Designing a nanobody against a DUF1840 domain-containing protein

The target is a DUF1840 domain-containing protein from Pseudomonadota.

Target sequence: MLVTFRTPAYADIMMFGDIAVQLLKLMGHSGTVPGALLAEDIPEALDRLKKAIAAQPAAVPEQEKKDRDNEEEEEEDKETEPPVSLAHRALPLIELLTAAAAARCDVLWDR

Starting nanobody, numbered sequentially along the chain: ELQLVESGGGLVQAGGSLTVSCAASGRTDSIAYMGWSRQAPGKERELVAGIWSSGSTQYADTVKGRFTISRDNAKNTLYLQMNSLKPEDTAMYYCAAFLRSGRFELEYYWGQGTQVTVSG

This is the structural model for those sequences.
Amino acid sequence: MLVTFRTPAYADIMMFGDIAVQLLKLMGHSGTVPGALLAEDIPEALDRLKKAIAAQPAAVPEQEKKDRDNEEEEEEDKETEPPVSLAHRALPLIELLTAAAAARCDVLWDR
Amino acid sequence: ELQLVESGGGLVQAGGSLTVSCAASGRTDSIAYMGWSRQAPGKERELVAGIWSSGSTQYADTVKGRFTISRDNAKNTLYLQMNSLKPEDTAMYYCAAFLRSGRFELEYYWGQGTQVTVSG
């Protein structure tokens, strides 16, 4: 299930619904979908999100020191993606909220 | 409690015009946003147009220049004027609203929809 965040200030952002709800809860929102944030609430919500992300454990470093990761680079099919941290998944939404706050635009999200 | 009732749907020929309406009743003084979404058979629901309490509007690219959203606050009624209609505009049109209910919270309300069918 995909959730799309929209604002006049930025391009649409899509992410998996469970990730979207998790990020919304980190902002202090209940995580309901569909939902919206008024422009006046975005600065505080964004600050809460950034602080919560900074408190998360660091992304699993794929470069944890293994002796010479001489890689056996396998040509992977597109269906395979490496795990990513919540912090990396949050970056596009942080950019959208930052742009919306600067432009004083509201944000809405839905399926 | 907010209730939303759509009306004005119908059959229209391509190139024609139609206005759909959404009457809001109940807690209408707390509405922060009203908007229209549509769902065609076999397709996902998509945003068509919205209007915020500030007066700001937004439109999907597919309808920009052809559709106009407006709101009559005295009647608590949202309108969507649809001009230059195309068969691709055929869909069930749903009214939606967000009401402020808490610091970061907006309550979401959704109507039952009105059918618009564009022939030709």

All structures, and all gains, losses or ties in binding, are computed rather than measured.

1. The first candidate is F98->Y, in the binder's CDR3. It would seem from the prediction that this mutation leaves affinity for the target much lower. In the starting design, F98 rests against target P34, G35 and A36, a stretch with no polar side chains. With tyrosine, the complex cannot be modelled reliably, so there are no new contacts to inspect. Tyrosine adds only a hydroxyl, but burying a hydroxyl costs both room and hydration, and this snug spot plausibly cannot repay either. The starting design remains the running best.

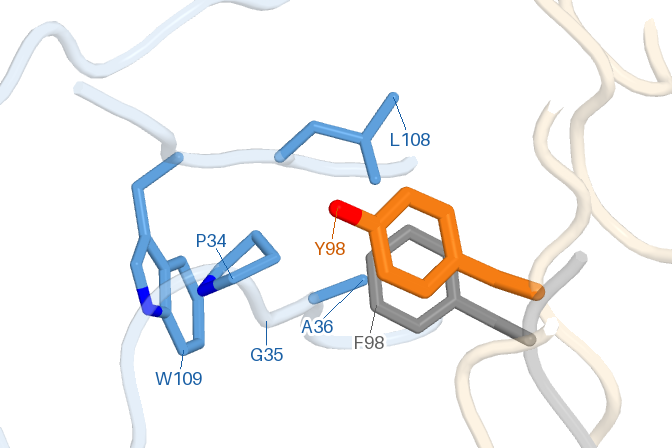
F98->Y beside target P34, G35, A36, L108 and W109, with the old side chain in gray, the new one in orange and target residues in blue. The close-ups each come from a single predicted structure, whose polar contacts are dashed; only those that persist from model to model count as bonds in the text.

2. For E105->D, also in CDR3, predicted binding to the target is lower. Binder E105 lies against target H29 and S30 and hydrogen bonds to both the side chain and the backbone of S30. Aspartate keeps those bonds but loses touch with H29. Next door, binder F104 still meets H29 but gives up its backbone hydrogen bond to it. Since the charge is unchanged, the likely issue is reach: a side chain shorter by one methylene may hold S30 only by shifting the loop. Glutamate stays.

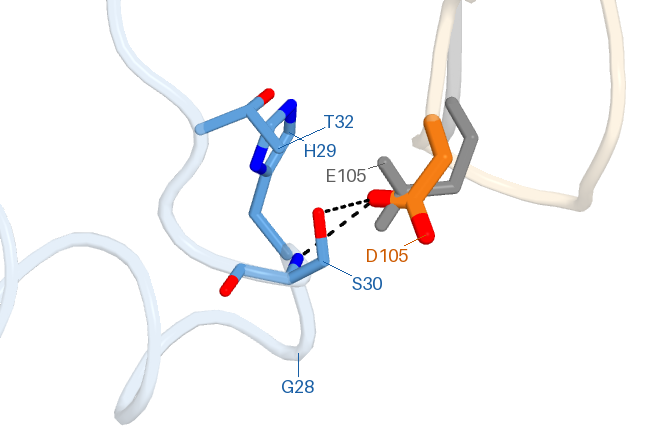
E105->D with target G28, H29, S30 and T32.

3. As a result of Q58->I + F104->R + E105->T, a great deal of predicted affinity is lost. In the running best, Q58 of CDR2 only grazes target P8, while E105 holds the loop at target H29 and S30. Binder F104 sits among target G28, L37, D41, E44, A45 and R48, where that loop meets a helix. The candidate yields no dependable bound arrangement. Putting a charge in place of a well-surrounded ring could be costly, as could shortening residue 105, but the effects cannot be separated. The candidate is set aside.

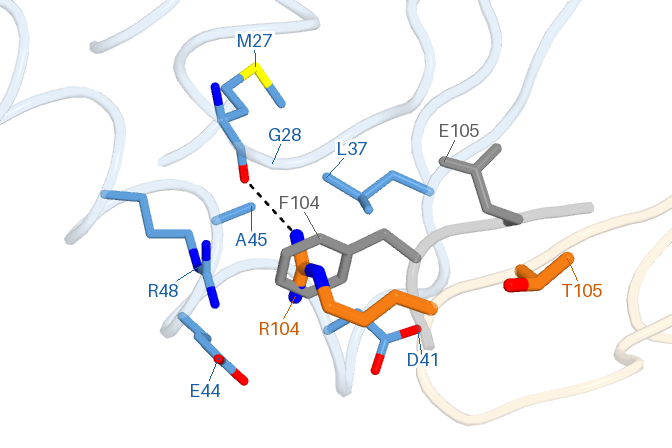
F104->R and E105->T with target M27, G28, L37, D41, E44, A45 and R48.

4. With the L106->A variant, binding is expected to decrease relative to the running best. Binder L106, in CDR3, leans on target A36, whereas alanine hardly reaches it. A target alanine offers just a methyl group, so the binder has to supply most of the bulk for a hydrophobic contact. Trimming the leucine this far probably leaves a gap, and the mutation is not kept.

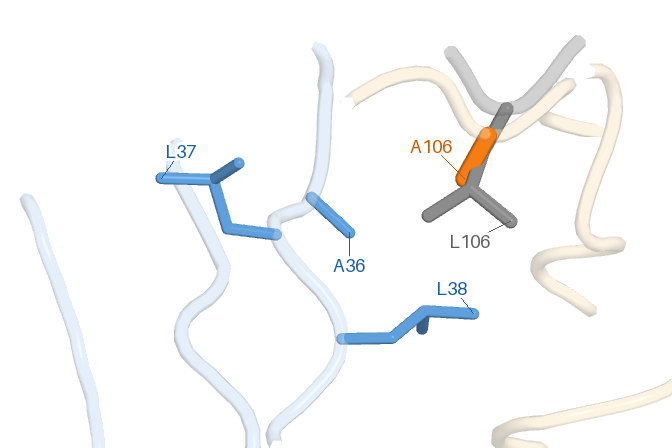
L106->A with target A36, L37 and L38.

5. What L106->I is predicted to do to binding is weaken it sharply. Leucine's contact with target A36 gives way to a complex too uncertain to interpret. Isoleucine has the same size and a similar hydrophobicity, but its atoms are arranged differently. The position therefore appears sensitive to exact shape, although the contacts do not explain why the penalty is so large. The running best is unchanged.

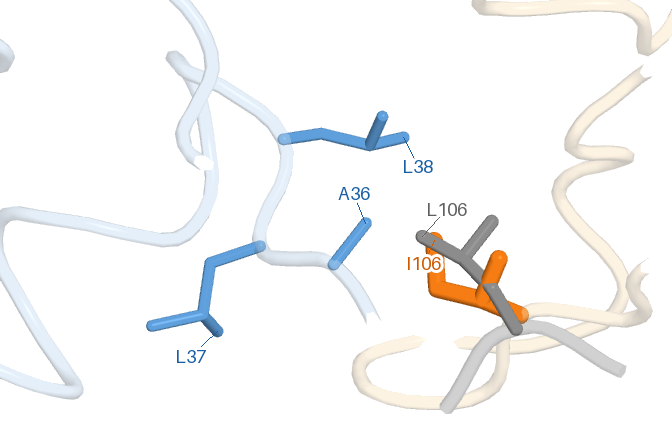
L106->I with target A36, L37 and L38.

6. It would seem that W52->F + F98->Y + R103->K leaves computed affinity lower. Beforehand, W52 of CDR2 spans target A36, L38, D106 and L108, and binder F98 covers target P34 to A36. Binder R103 forms a salt bridge with target E44. Each mutation preserves its chemical class, yet the nanobody can no longer be placed with any certainty. F98->Y is a suspect because it was harmful alone, but the shares of the smaller ring at 52 and the lysine at 103 are unknown. None is carried forward.

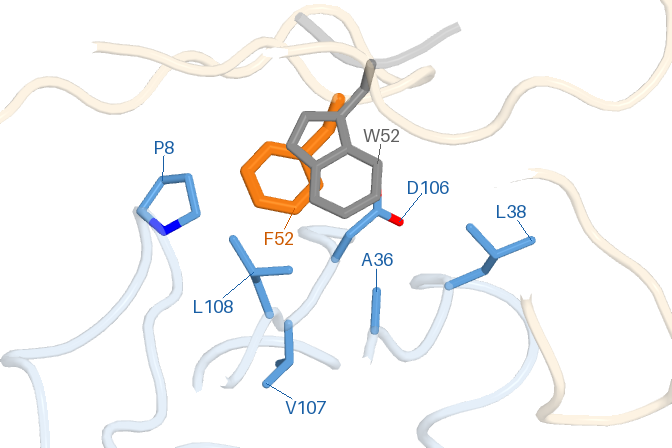
W52->F with target P8, A36, L38, D106, V107 and L108.

7. For A32->R + Q58->I + Y108->F, predicted binding is much higher. In CDR1, A32 scarcely meets target L38, while the longer arginine lies against it. Binder Q58 only brushes target P8, while isoleucine settles against R6, P8 and L108 of the target. At binder position 108, phenylalanine keeps the tyrosine's contact with target P34. Elsewhere, binder L47 reaches target R6, and binder E105 gains a hydrogen bond to H29 while losing some packing with S30.

Broader nonpolar contact is a reasonable explanation, but no single mutation can take the credit. Note that Q58->I was also in candidate 3, which shows how little a combination says about one member. All three mutations enter the new running best.

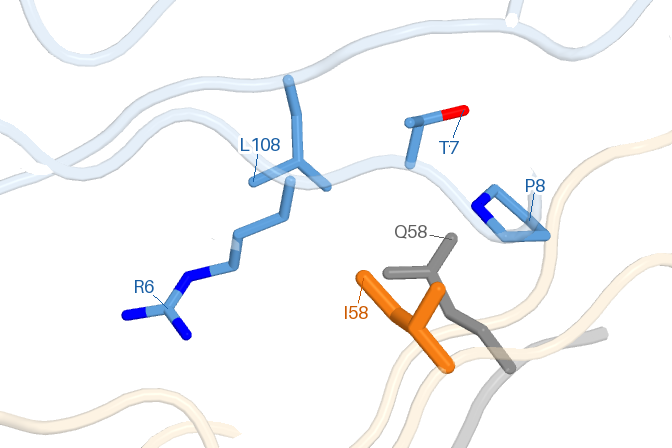
Q58->I with target R6, T7, P8 and L108.

8. As a result of F108->W, much of the modelled affinity is lost. Binder F108 rests on target P34, but tryptophan meets G35 instead, and contacts change well beyond CDR3. Binder W52 leaves target A36, and binder I58 leaves target P8 and L108. Binder W52 and S56 now touch P8, and binder R32 gains a salt bridge to target D106. The larger ring seems to push the nanobody into a different seating, whose new contacts do not make up for the old. F108 stays.

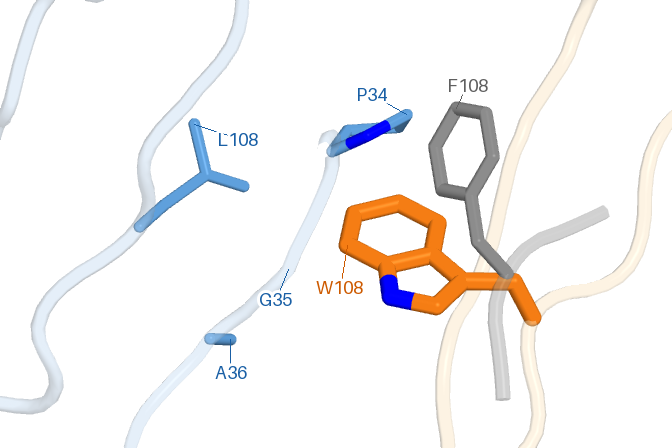
F108->W with target P34, G35, A36 and L108.

9. Once E105->Y is introduced, binding is expected to fall far below that of the running best. The binder's glutamate hydrogen bonds to target H29 and S30, including the S30 backbone. Tyrosine merely lies against S30, with none of those bonds. Target L108 also exchanges its contact with binder I58 for one with F98. Taken with candidate 2, this suggests that the target loop prefers a carboxylate presented at the length of glutamate. E105 is retained.

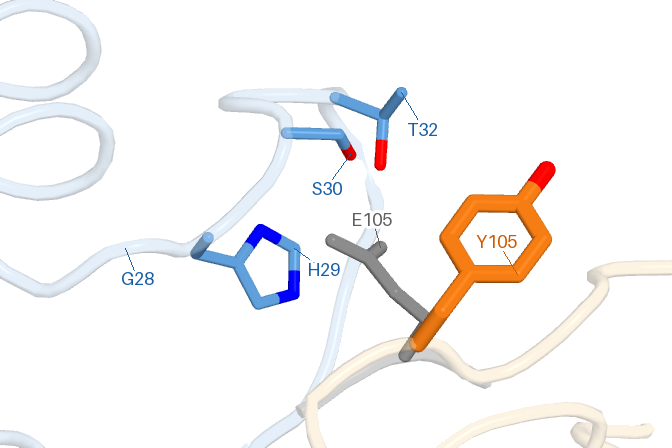
E105->Y with target G28, H29, S30 and T32.

10. What R103->D does to predicted binding is weaken it. Binder R103 faces a helix of mixed charge, pairing with target E44 while sitting near the positive R48. Aspartate removes that repulsion and might in principle pair with R48, but it makes no lasting contact with the target. It is probably too short, and it brings negative charge toward a helix already rich in acidic residues. The salt bridge appears to be worth its unfavorable neighbor, and R103 stays.

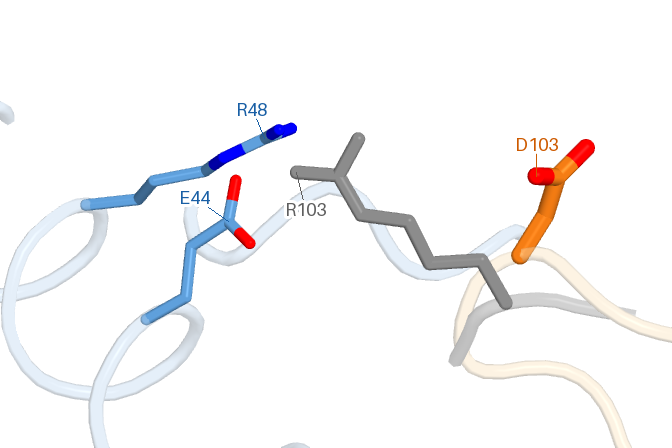
R103->D with target E44 and R48.

11. It would seem that R32->L + W52->K + F104->N leaves predicted affinity far lower. The candidate alters a contact in every CDR: R32 with target L38, W52 with target A36, D106, V107 and L108, and F104 with the hollow between target G28 and the helix. No trustworthy complex emerges. Replacing two aromatic side chains with polar ones probably removes much hydrophobic burial, though the blame cannot be assigned to any one mutation. Candidate 7 remains the running best.

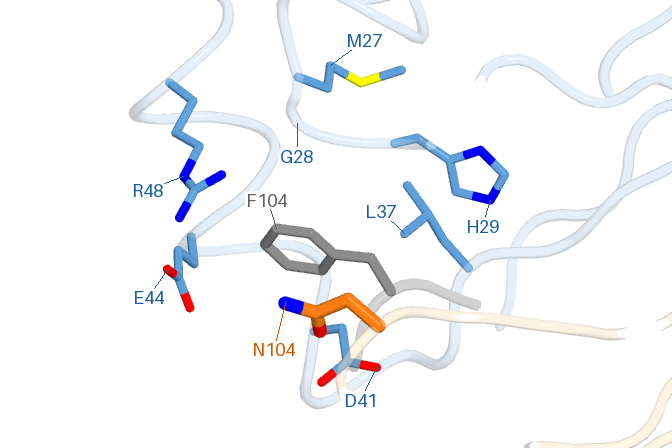
F104->N with target M27, G28, H29, L37, D41, E44 and R48.

12. For F104->L, computed binding to the target is higher. Leucine keeps the ring's contacts with target G28, L37 and D41. In this model it gives up those with target E44, A45 and R48, as well as the backbone hydrogen bond to H29, while binder E105 regains its packing with S30. The contacts alone do not explain the gain. Perhaps a smaller, more flexible hydrophobic group fills the space beside L37 with less strain. Touching more residues need not mean a better fit, and L104 joins the running best.

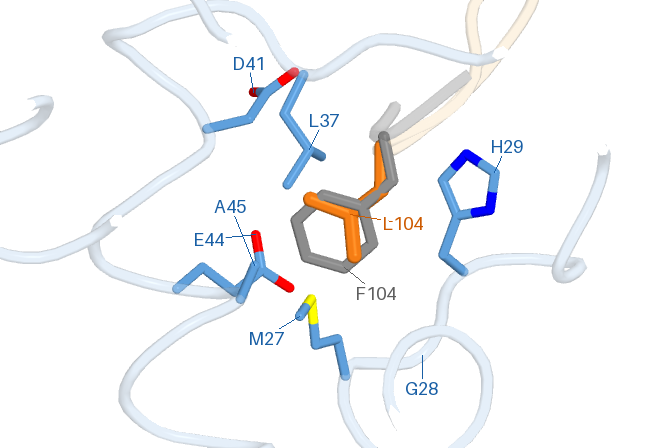
F104->L with target M27, G28, H29, L37, D41, E44 and A45.

13. As a result of L106->V, predicted affinity toward the target is gained. Valine touches target A36 and L38, just as leucine does in the running best, so the visible differences lie elsewhere. Binder R32 gains salt bridges to target E40 and D106, and the binder's framework residue E44 meets target R111. Binder L47 leaves target R6, and binder F98 leaves target P34 and G35.

A slightly smaller side chain may let the nanobody settle differently while keeping the contact that alanine nearly lost. Valine and isoleucine both branch at the beta carbon, so branching alone cannot account for candidate 5, which was also built on a different running best. V106 is carried forward.

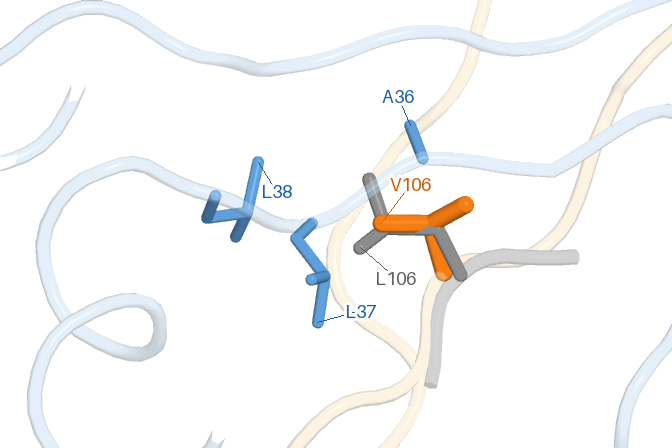
L106->V with target A36, L37 and L38.

14. With the G102->R variant, binding is expected to stay about level with the running best. This CDR3 position only skims target D41, whether it holds glycine or arginine, and no salt bridge forms. Binder R103 and L104 add packing with target E44 and A45 respectively, while binder R32 loses its contact with target L38. The new side chain probably points mostly into solvent, where its charge contributes little. Glycine is kept.

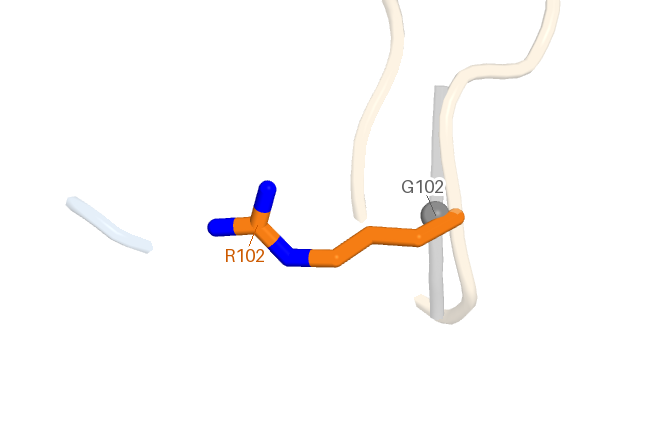
G102->R, with no target residue near enough to be drawn.

15. What I58->H does to modelled binding is leave it much as it is. In the running best, binder I58 lies against target R6, and histidine does the same. The position appears to accept either an aliphatic group or a small polar ring alongside that arginine. With no clear gain, I58 stays.

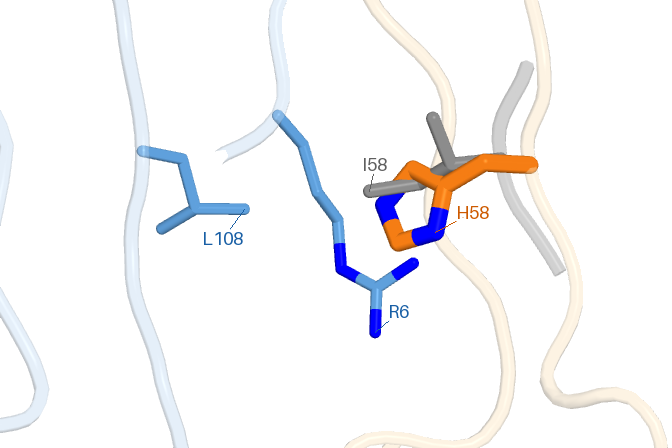
I58->H with target R6 and L108.

16. It would seem that R32->F leaves predicted affinity much lower. Binder R32 lies along target L38 and forms salt bridges with target E40 and D106. Arginine suits such a site because it has a nonpolar stem and a charged tip. Phenylalanine might cover the leucine but cannot pair with the acids, which is a likely reason for the loss, although its complex is too uncertain to confirm this. R32 is retained.

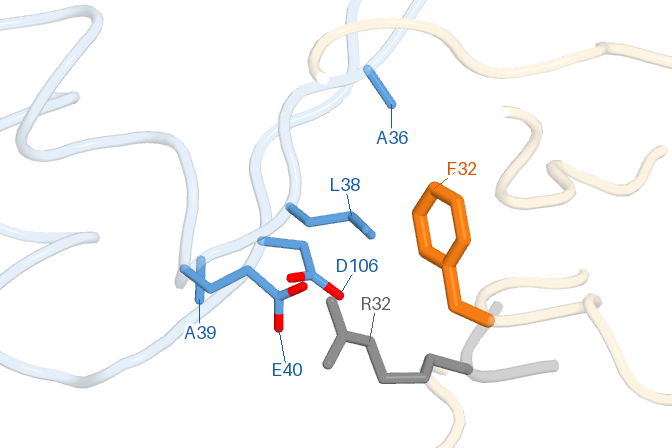
R32->F with target A36, L38, A39, E40 and D106.

The best design overall is candidate 13, which carries A32->R + Q58->I + F104->L + L106->V + Y108->F. It is predicted to bind far better than the starting nanobody, and its interface is modelled with confidence.

Final sequence: ELQLVESGGGLVQAGGSLTVSCAASGRTDSIRYMGWSRQAPGKERELVAGIWSSGSTIYADTVKGRFTISRDNAKNTLYLQMNSLKPEDTAMYYCAAFLRSGRLEVEFYWGQGTQVTVSG

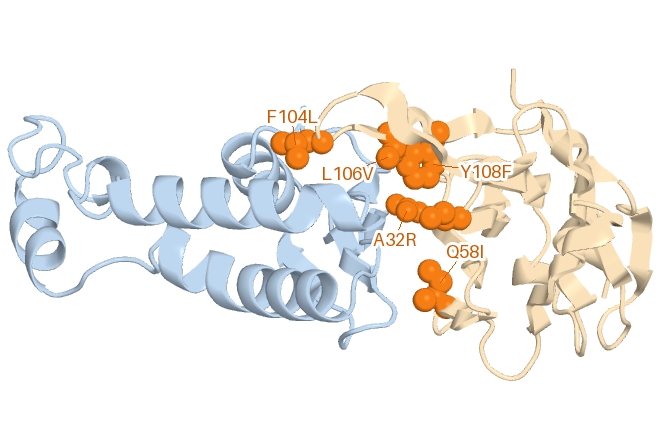
The whole final complex, with the target in pale blue, the binder in pale orange and the side chains that differ from the start as orange spheres.

The predictions favor a binder that covers the target's nonpolar stretch from P34 to L38, along with target L108, using closely fitted hydrophobic side chains. CDR3 supplies most of these: phenylalanine at 98 and 108, leucine at 104 and valine at 106. In CDR2, W52 rests on target P8 and was replaced only in combinations, while position 58 accepts isoleucine or histidine against target R6.

Around this core, the predictions favor long polar side chains that reach specific partners. Binder R32 pairs with target E40 and D106, R100 with target D41, and R103 with target E44, while binder E105 hydrogen bonds to target H29 and S30. They argue against tyrosine at binder position 98, tryptophan at 108, alanine or isoleucine at 106, aspartate or tyrosine at 105, aspartate at 103 and phenylalanine at 32. Extra positive charge that finds no partner, as at 102, brings no predicted benefit.